The target is a CopG-like ribbon-helix-helix domain-containing protein from Cyanobacteriota.

Target sequence: MHELDGRGGTIGETSNRLQGMSDSERISVVLPTQAKKELEKLCDLEKRSISNFVYLLIQEAIDRAKASGKLKSTDI

Starting nanobody binder, numbered sequentially along its chain: QVQLQESGGGTVQPGGSLKLSCSAAPEYYYNLNRMGWFRQAPGQEREFVAGIYMVTVITYYADSVKGRFTISRDNAMNAVYLQMNSVKAEDTAVYYCAASRESGPGSGPESYDYWGQGTQVTVSS

Predicted complex (target, then binder):
Amino acid sequence: MHELDGRGGTIGETSNRLQGMSDSERISVVLPTQAKKELEKLCDLEKRSISNFVYLLIQEAIDRAKASGKLKSTDI
Amino acid sequence: QVQLQESGGGTVQPGGSLKLSCSAAPEYYYNLNRMGWFRQAPGQEREFVAGIYMVTVITYYADSVKGRFTISRDNAMNAVYLQMNSVKAEDTAVYYCAASRESGPGSGPESYDYWGQGTQVTVSS
């Protein structure tokens, strides 16, 4: 029984993924159970996914740190 | 893709008030990181006026408008507002709504990816 690939062994497709070289990385955050429940409720009220809400919170913190001079706007 | 629609521009007397609105299509509004207002008088560079972070609702202002202008958001209307009070002749400009969806850090115009077509505000005696 052969495993079927939908692309027929298309070996040269790696070049297409190279054009999307905006790097992203993951973090993991452990939260107290109550904090996670409250985060879920807040995200529901704001009509946002947890990932979207947390990403924007982090982005806002970084932007404000650069605006205040705590971080350099070109060095991060 | 993200289209911003401004309204509320017009003529106002010195010392008067005017409220500008900026809305985004509902399917894009909730992905916006920041929104803000810029203005441009003839022959001048585009100048920051006010900004708001869409999640924390923290606001910030150019020194020339602090205490006179207020930016706010209304998620129910998918909109941001600029309340302009105690207007002066130097507030005469085309006002542009701006938004960032995936921009990096920074507060200048280069940090905003999407722009409205602008609305004229004229302060005349």

All structures and outcomes here are computed predictions, untested by experiment.

Binder Y30 makes a backbone hydrogen bond to target R48, while binder T56 rests against and hydrogen-bonds to target E60. What follows from Y to E at position 30 with T to H at position 56?

Prediction: The pair is damaging, and the mutant cannot be placed reliably on the target. Histidine may fit poorly where threonine bonded, but either substitution could be responsible.

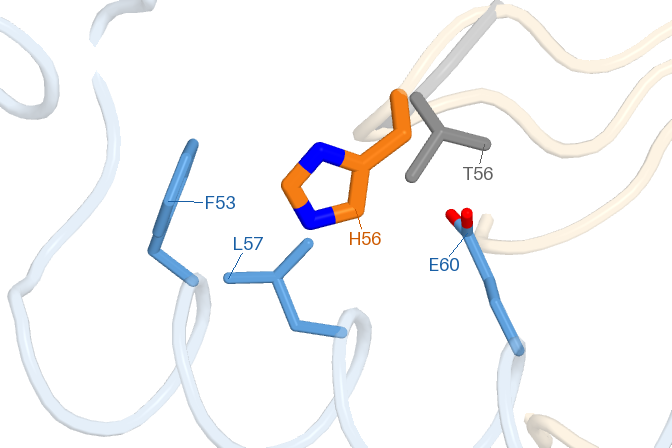
T to H at position 56 is overlaid on the earlier pose, with the old side chain gray, the new one orange and target F53, L57 and E60 blue. Each close-up shows one of several predicted models, with close polar atoms joined by dashes; some don't hold up in repeat predictions, and the text doesn't count them.

What does Y to M at position 30 do alone, given that backbone bond to target R48?

Prediction: It is tolerated without gain, so the starting design stays. Methionine keeps the bond and lies against target R48, suggesting that the bond does not require tyrosine.

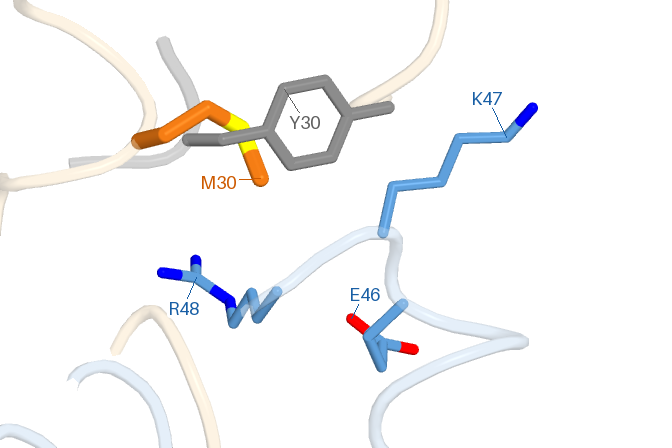
Y to M at position 30 is shown with target E46, K47 and R48.

Binder Y30 bonds to target R48, binder I58 leans on target R64, and binder G104 grazes target D63. How do Y to F at position 30, I to S at position 58 and G to F at position 104 fare together?

Prediction: Predicted affinity is about level, and none is kept. Binder F30 gains contacts with target K47 and N52, binder S58 hydrogen-bonds to target E60 and R64, and binder F104 makes a backbone bond to target D63. Binder V55 and T56 lose their backbone bonds to target E60, perhaps cancelling these gains.

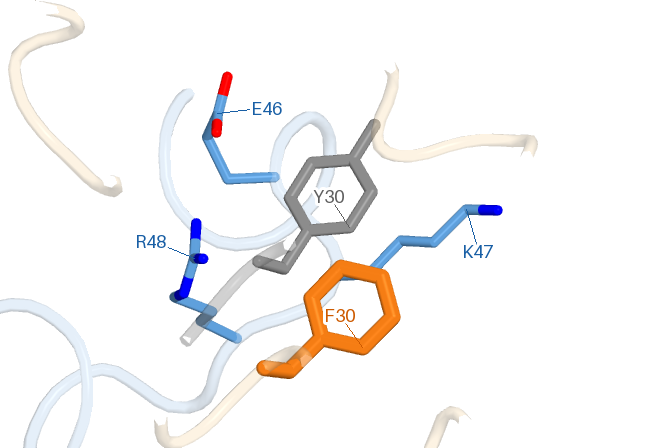
Y to F at position 30 appears beside target E46, K47 and R48.

Target D63 forms a salt bridge with binder R34 and lightly touches binder G104. What happens with R to N at position 34 and G to A at position 104?

Prediction: The modelled interface deteriorates, and no dependable pose emerges. Neutral asparagine cannot form the salt bridge, a plausible cause, though alanine may contribute.

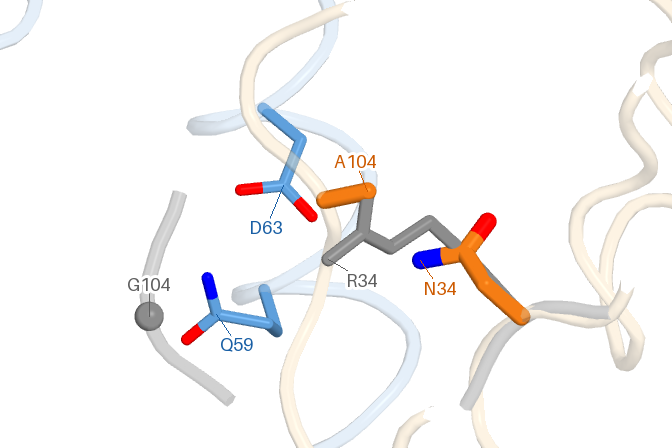
R to N at position 34 and G to A at position 104 are overlaid on the earlier pose near target Q59 and D63.

Binder N33 skims target L56, Q59, E60 and D63, binder R34 pairs with target D63, and binder M54 brushes target R48 and E60. What about N to M at position 33, R to H at position 34 and M to N at position 54?

Prediction: This mutant comes out behind, its placement uncertain. Histidine is mostly uncharged, so losing the salt bridge is again one possible explanation.

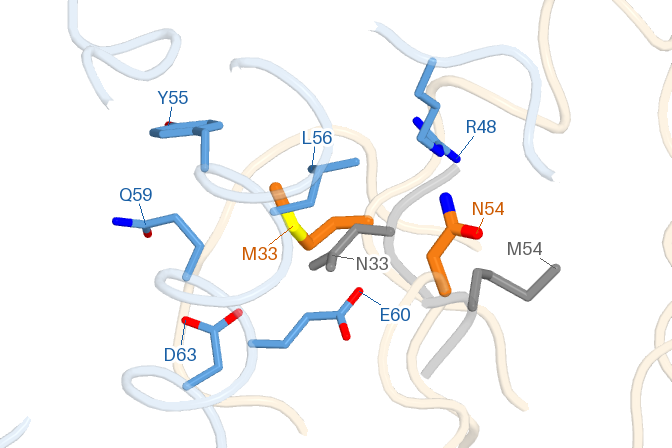
N to M at position 33 and M to N at position 54 are shown with target R48, L56, Q59, E60 and D63.

Binder V55, in CDR2, nestles among target R48, F53, L56 and L57 and makes a backbone bond to target E60. What is the effect of V to T at position 55?

Prediction: Predicted affinity falls, with no reliable pose. Threonine is about valine's size, so the likely cost is a hydroxyl in a largely hydrophobic pocket.

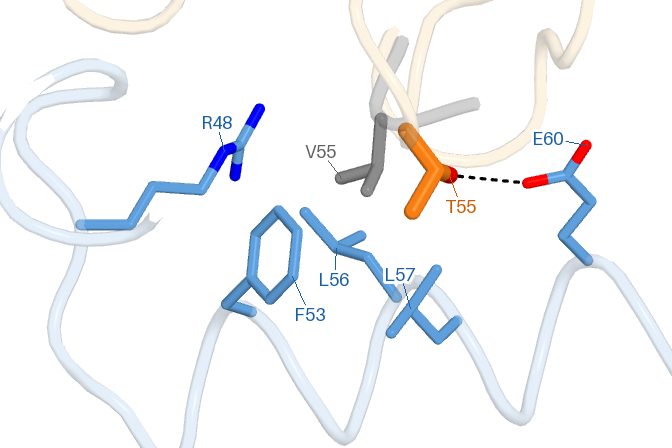
V to T at position 55 sits among target R48, F53, L56, L57 and E60.

Binder V55 fills that pocket, while binder P105 in CDR3 has no steady partner. How does V to Y at position 55 fare with P to Y at position 105?

Prediction: The pair is severely damaging, leaving the binding mode unresolved. Tyrosine may be too large for the pocket, and removing proline could also loosen CDR3.

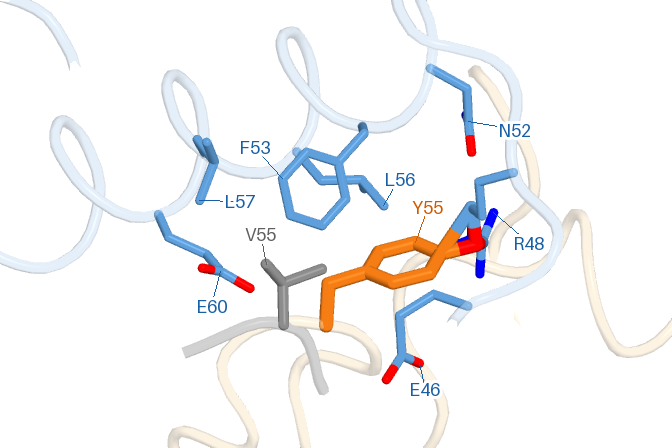
V to Y at position 55 is drawn with target R48, F53, L56, L57 and E60.

Binder E110, in CDR3, makes no lasting contact with the target. What comes of E to Y at position 110?

Prediction: Predicted affinity rises, and this becomes the best design so far. The tyrosine makes no lasting contact either, but binder E102, S103 and G106 gain hydrogen bonds to target Y55, D63 and S73, respectively. The benefit seems indirect, perhaps through loop shape or reduced negative charge.

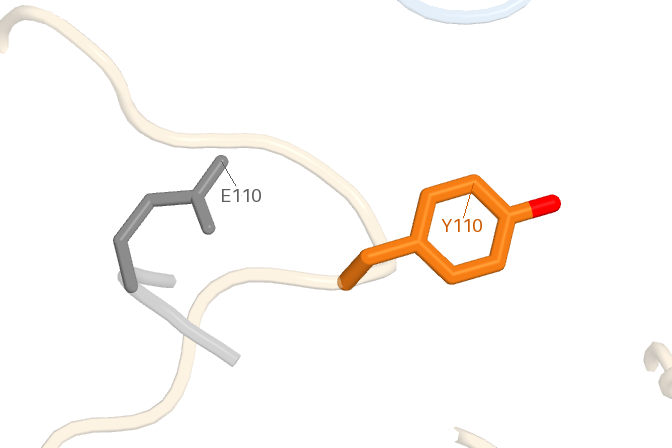
E to Y at position 110 is shown with the old binder overlaid on the new pose and no target residue close enough to draw.

With Y110 carried forward, binder Y30 lies against target K47 and R48 and makes backbone bonds to target R48 and N52. What does Y to G at position 30 do?

Prediction: The mutant comes out far behind and has no trustworthy pose. Glycine probably sacrifices side-chain packing and makes CDR1 more flexible.

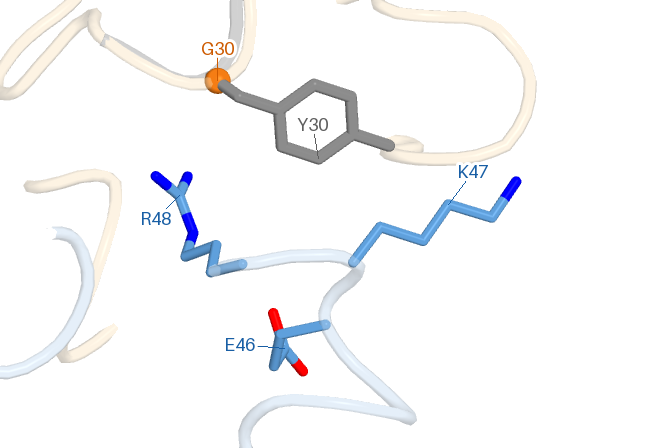
Y to G at position 30 is overlaid on the earlier pose beside target E46, K47 and R48.

Binder Y30 has those same contacts, and binder N33 hydrogen-bonds to target D63. What results from Y to F at position 30 with N to L at position 33?

Prediction: Predicted affinity is much lower, and the pose is uncertain. Leucine's side chain cannot make that hydrogen bond, but the contacts do not establish why this pair loses so much.

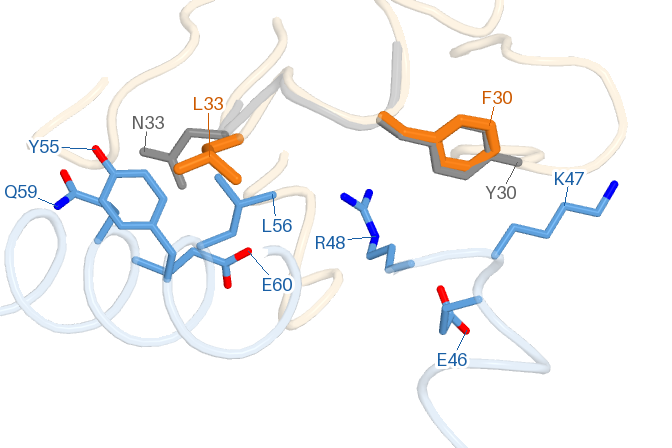
Y to F at position 30 and N to L at position 33 are overlaid on the earlier pose near target K47, R48, L56, Q59 and E60.

Binder Y53 lies across target E60, D63 and R64, binder V55 occupies the pocket, and binder R101 grazes target L56. How do Y to I at position 53, V to H at position 55 and R to A at position 101 fare?

Prediction: The modelled interface deteriorates sharply, with no convincing placement. A larger, polar histidine probably suits the pocket poorly, though all three substitutions may contribute.

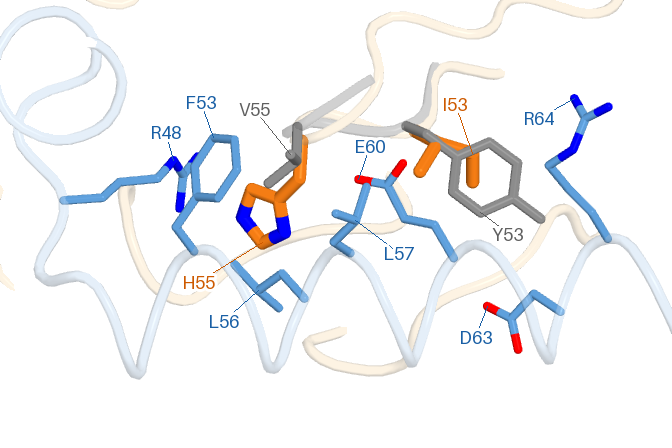
Y to I at position 53 and V to H at position 55 are overlaid on the earlier pose with target F53, L56, L57, E60, D63 and R64.

Binder N33, E102 and G106 hydrogen-bond to target D63, Y55 and S73, respectively. What follows from N to D at position 33, E to Q at position 102 and G to Q at position 106?

Prediction: Predicted affinity is lower. Binder Q102 keeps its bond, but binder Q106 only brushes target S73, and binder D33 brings a negative charge close to target D63, probably causing repulsion.

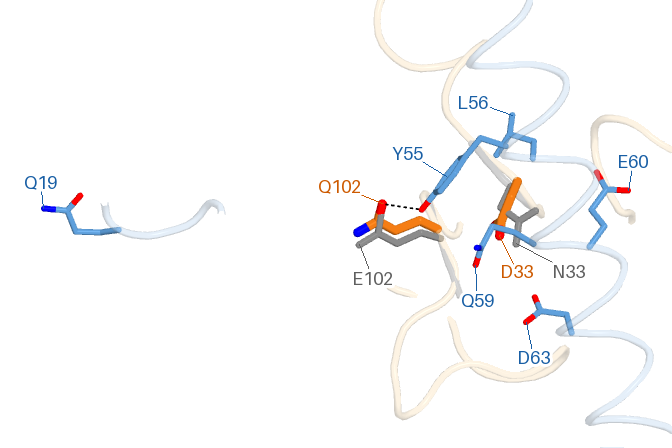
N to D at position 33 and E to Q at position 102 appear with target Y55, L56, Q59, E60 and D63.

Binder Y30 rests on target K47 and R48, binder S103 bonds to target Q59 and D63, and binder G104 makes a backbone bond to target K66. What about Y to K at position 30, S to H at position 103 and G to I at position 104?

Prediction: The combination is damaging and yields no clear pose. Lysine may be repelled by the basic target pair, or the bulkier residues may crowd CDR3.

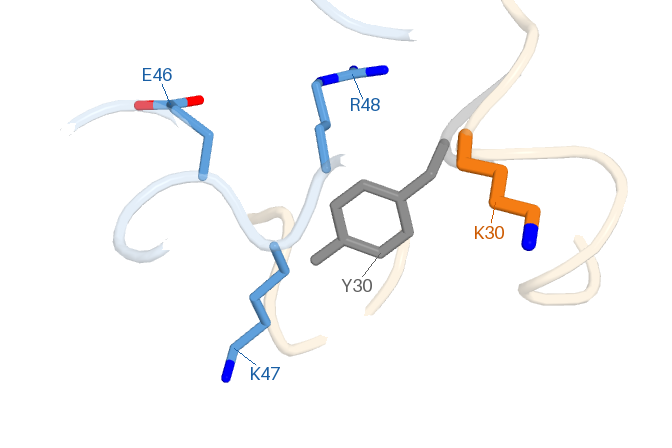
Y to K at position 30 is shown beside target E46, K47 and R48.

Binder R101 has only a glancing contact with target L56. What is the effect of R to E at position 101?

Prediction: Predicted affinity falls steeply, without a dependable pose. So faint a contact does not explain this, but another acid in a loop already carrying binder E102 and D113 may be unfavorable.

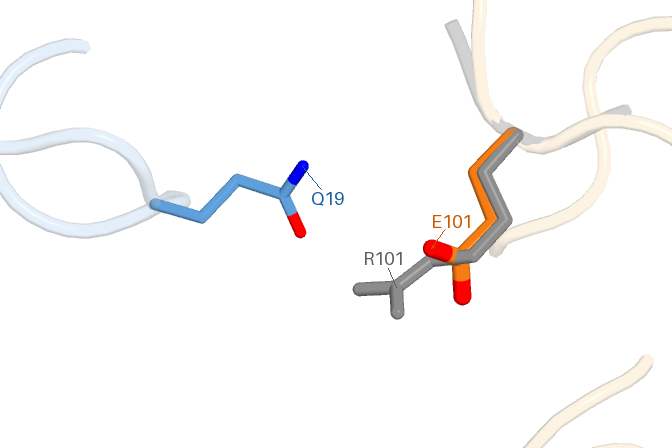
R to E at position 101 is overlaid on the earlier pose near target Q19.

Binder N33 hydrogen-bonds to target D63, while binder D113 has no steady target partner. What happens with N to L at position 33 and D to R at position 113?

Prediction: The pair is strongly advantageous, and both join Y110 in the best design so far. Leucine lies along target Q59, E60 and D63, and binder Y53 gains a hydrogen bond to target D63, although some CDR3 bonds disappear. Binder R113 makes no steady contact. Since L33 also appeared in a much poorer mutant, its packing may pay off only with the charge change at position 113.

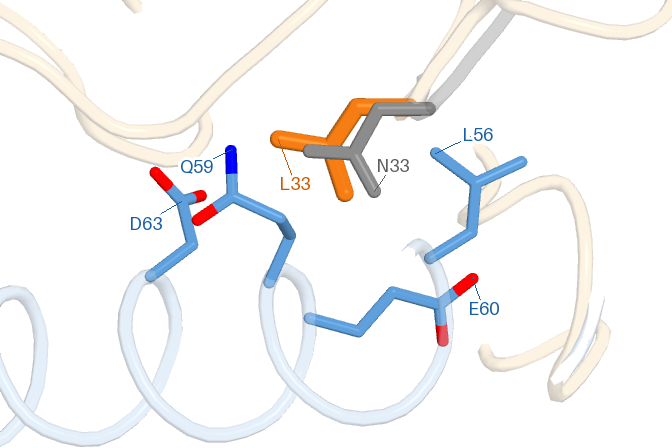
N to L at position 33 is drawn with target L56, Q59, E60 and D63.

Binder Y53 now covers target E60, D63 and R64, binder P105 skims target T74 and D75, and binder P109 rests on target A67. How do Y to R at position 53, P to S at position 105 and P to I at position 109 fare?

Prediction: They come out far behind, and the binder shifts. Binder R53 forms a salt bridge with target D63 but approaches the positive target R64, while binder I109 loses contact with target A67. Repulsion and a looser CDR3 are both plausible causes.

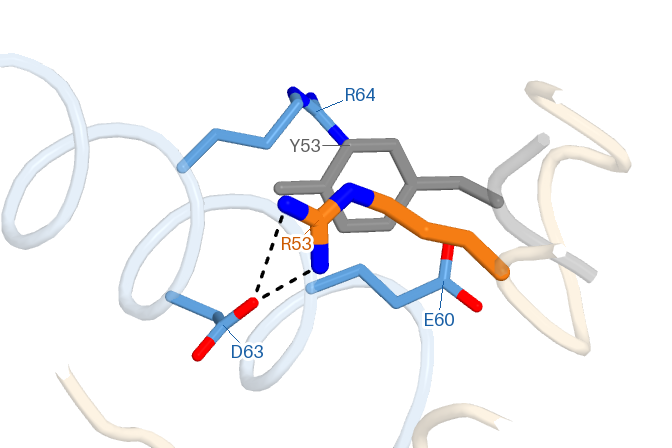
Y to R at position 53 appears with target E60, D63 and R64.

Binder N31 brushes target N52 and L56, and binder T56 hydrogen-bonds to target E60 through backbone and side chain. What comes of N to Q at position 31 with T to L at position 56?

Prediction: Predicted affinity is much lower. Glutamine keeps the same light contacts. Leucine lies against target L57 and E60 and retains the backbone bond, but lacks threonine's hydroxyl bond, the likeliest cost.

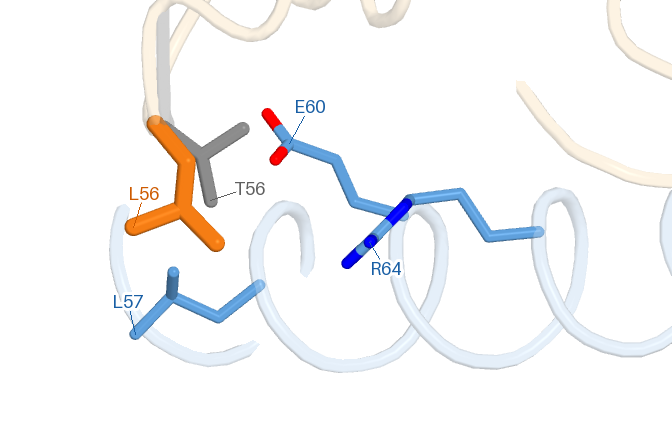
T to L at position 56 is shown with target L57, E60 and R64.

Binder Y30 rests on target K47 and R48, binder R101 grazes target L56, and binder E102 skims target Y55 and Q59. What results from Y to F at position 30, R to E at position 101 and E to G at position 102?

Prediction: The modelled interface improves, and all three are kept. Phenylalanine preserves tyrosine's contacts, binder E101 and G102 have no steady partners, and binder S103 trades hydrogen bonds with target D63 and K66 for one with target Q59. These contacts do not clearly explain the gain. Binder E101, very damaging alone, may be acceptable now that the acids at positions 102 and 113 are gone.

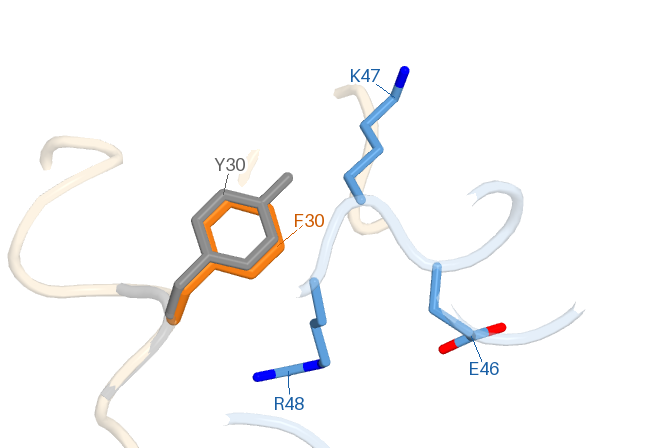
Y to F at position 30 is drawn beside target E46, K47 and R48.

Binder L32 lightly touches target L56, and binder I58 leans on target R64. What do L to Y at position 32 and I to E at position 58 do?

Prediction: Predicted affinity falls sharply, and no reliable pose remains. Glutamate could in principle pair with target R64, but lost packing or tyrosine's bulk may outweigh that.

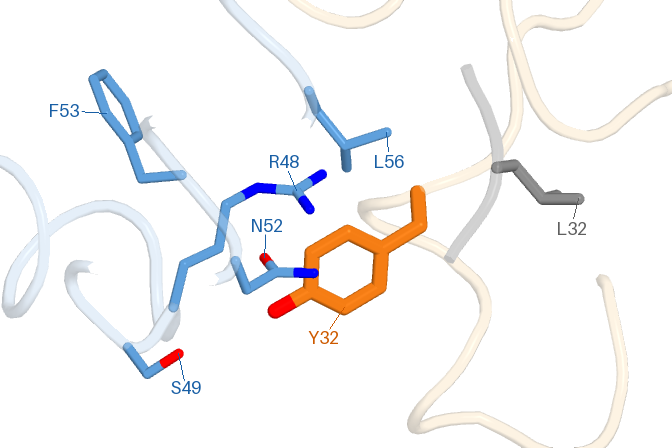
L to Y at position 32 is overlaid on the earlier pose near target R48, S49, N52, F53 and L56.

The best design overall carries F30, L33, E101, G102, Y110 and R113. Its interface is confidently modelled, and its predicted affinity is far higher than the starting design's.

Final sequence: QVQLQESGGGTVQPGGSLKLSCSAAPEYYFNLLRMGWFRQAPGQEREFVAGIYMVTVITYYADSVKGRFTISRDNAMNAVYLQMNSVKAEDTAVYYCAASEGSGPGSGPYSYRYWGQGTQVTVSS

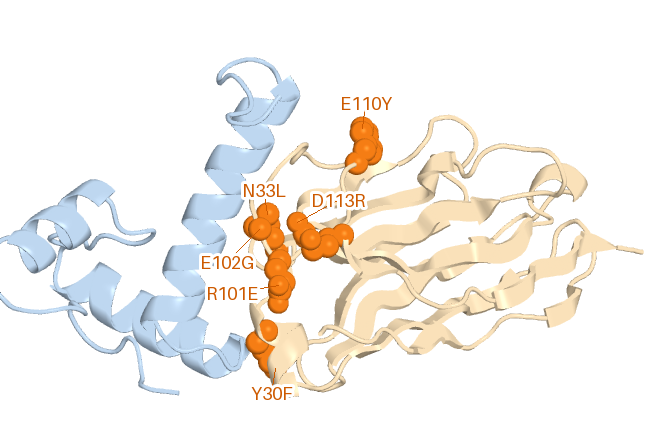
The whole final complex shows the target in pale blue and the binder in pale orange, with side chains that differ from the start as orange spheres.

The predictions favor a binder whose CDR2 fits closely against the target helix around E60. Position 55 suits a small hydrophobic valine among target R48, F53, L56 and L57, and position 56 a threonine that hydrogen-bonds to target E60. Binder Y53 lays an aromatic ring across target E60, D63 and R64, with binder I58 also against R64.

In CDR1, they favor a sizeable uncharged side chain at position 30 against target K47 and R48, and arginine at position 34 to pair with target D63. Leucine at position 33 is favored when introduced with binder R113. Framework R73 and N75, never varied, bond to target E46. In CDR3, binder S103 and G108 supply hydrogen bonds and binder P105 and P109 supply packing. Every improvement removes an acid from this loop at a position with little target contact, suggesting that its charge or shape matters too.

The predictions argue against polar or bulky residues at binder position 55, glycine at 30 and extra net negative charge in CDR3. With less certainty, because these substitutions come in combinations, they also disfavor charged residues at 30, aspartate at 33, and replacing binder R34, Y53 or T56.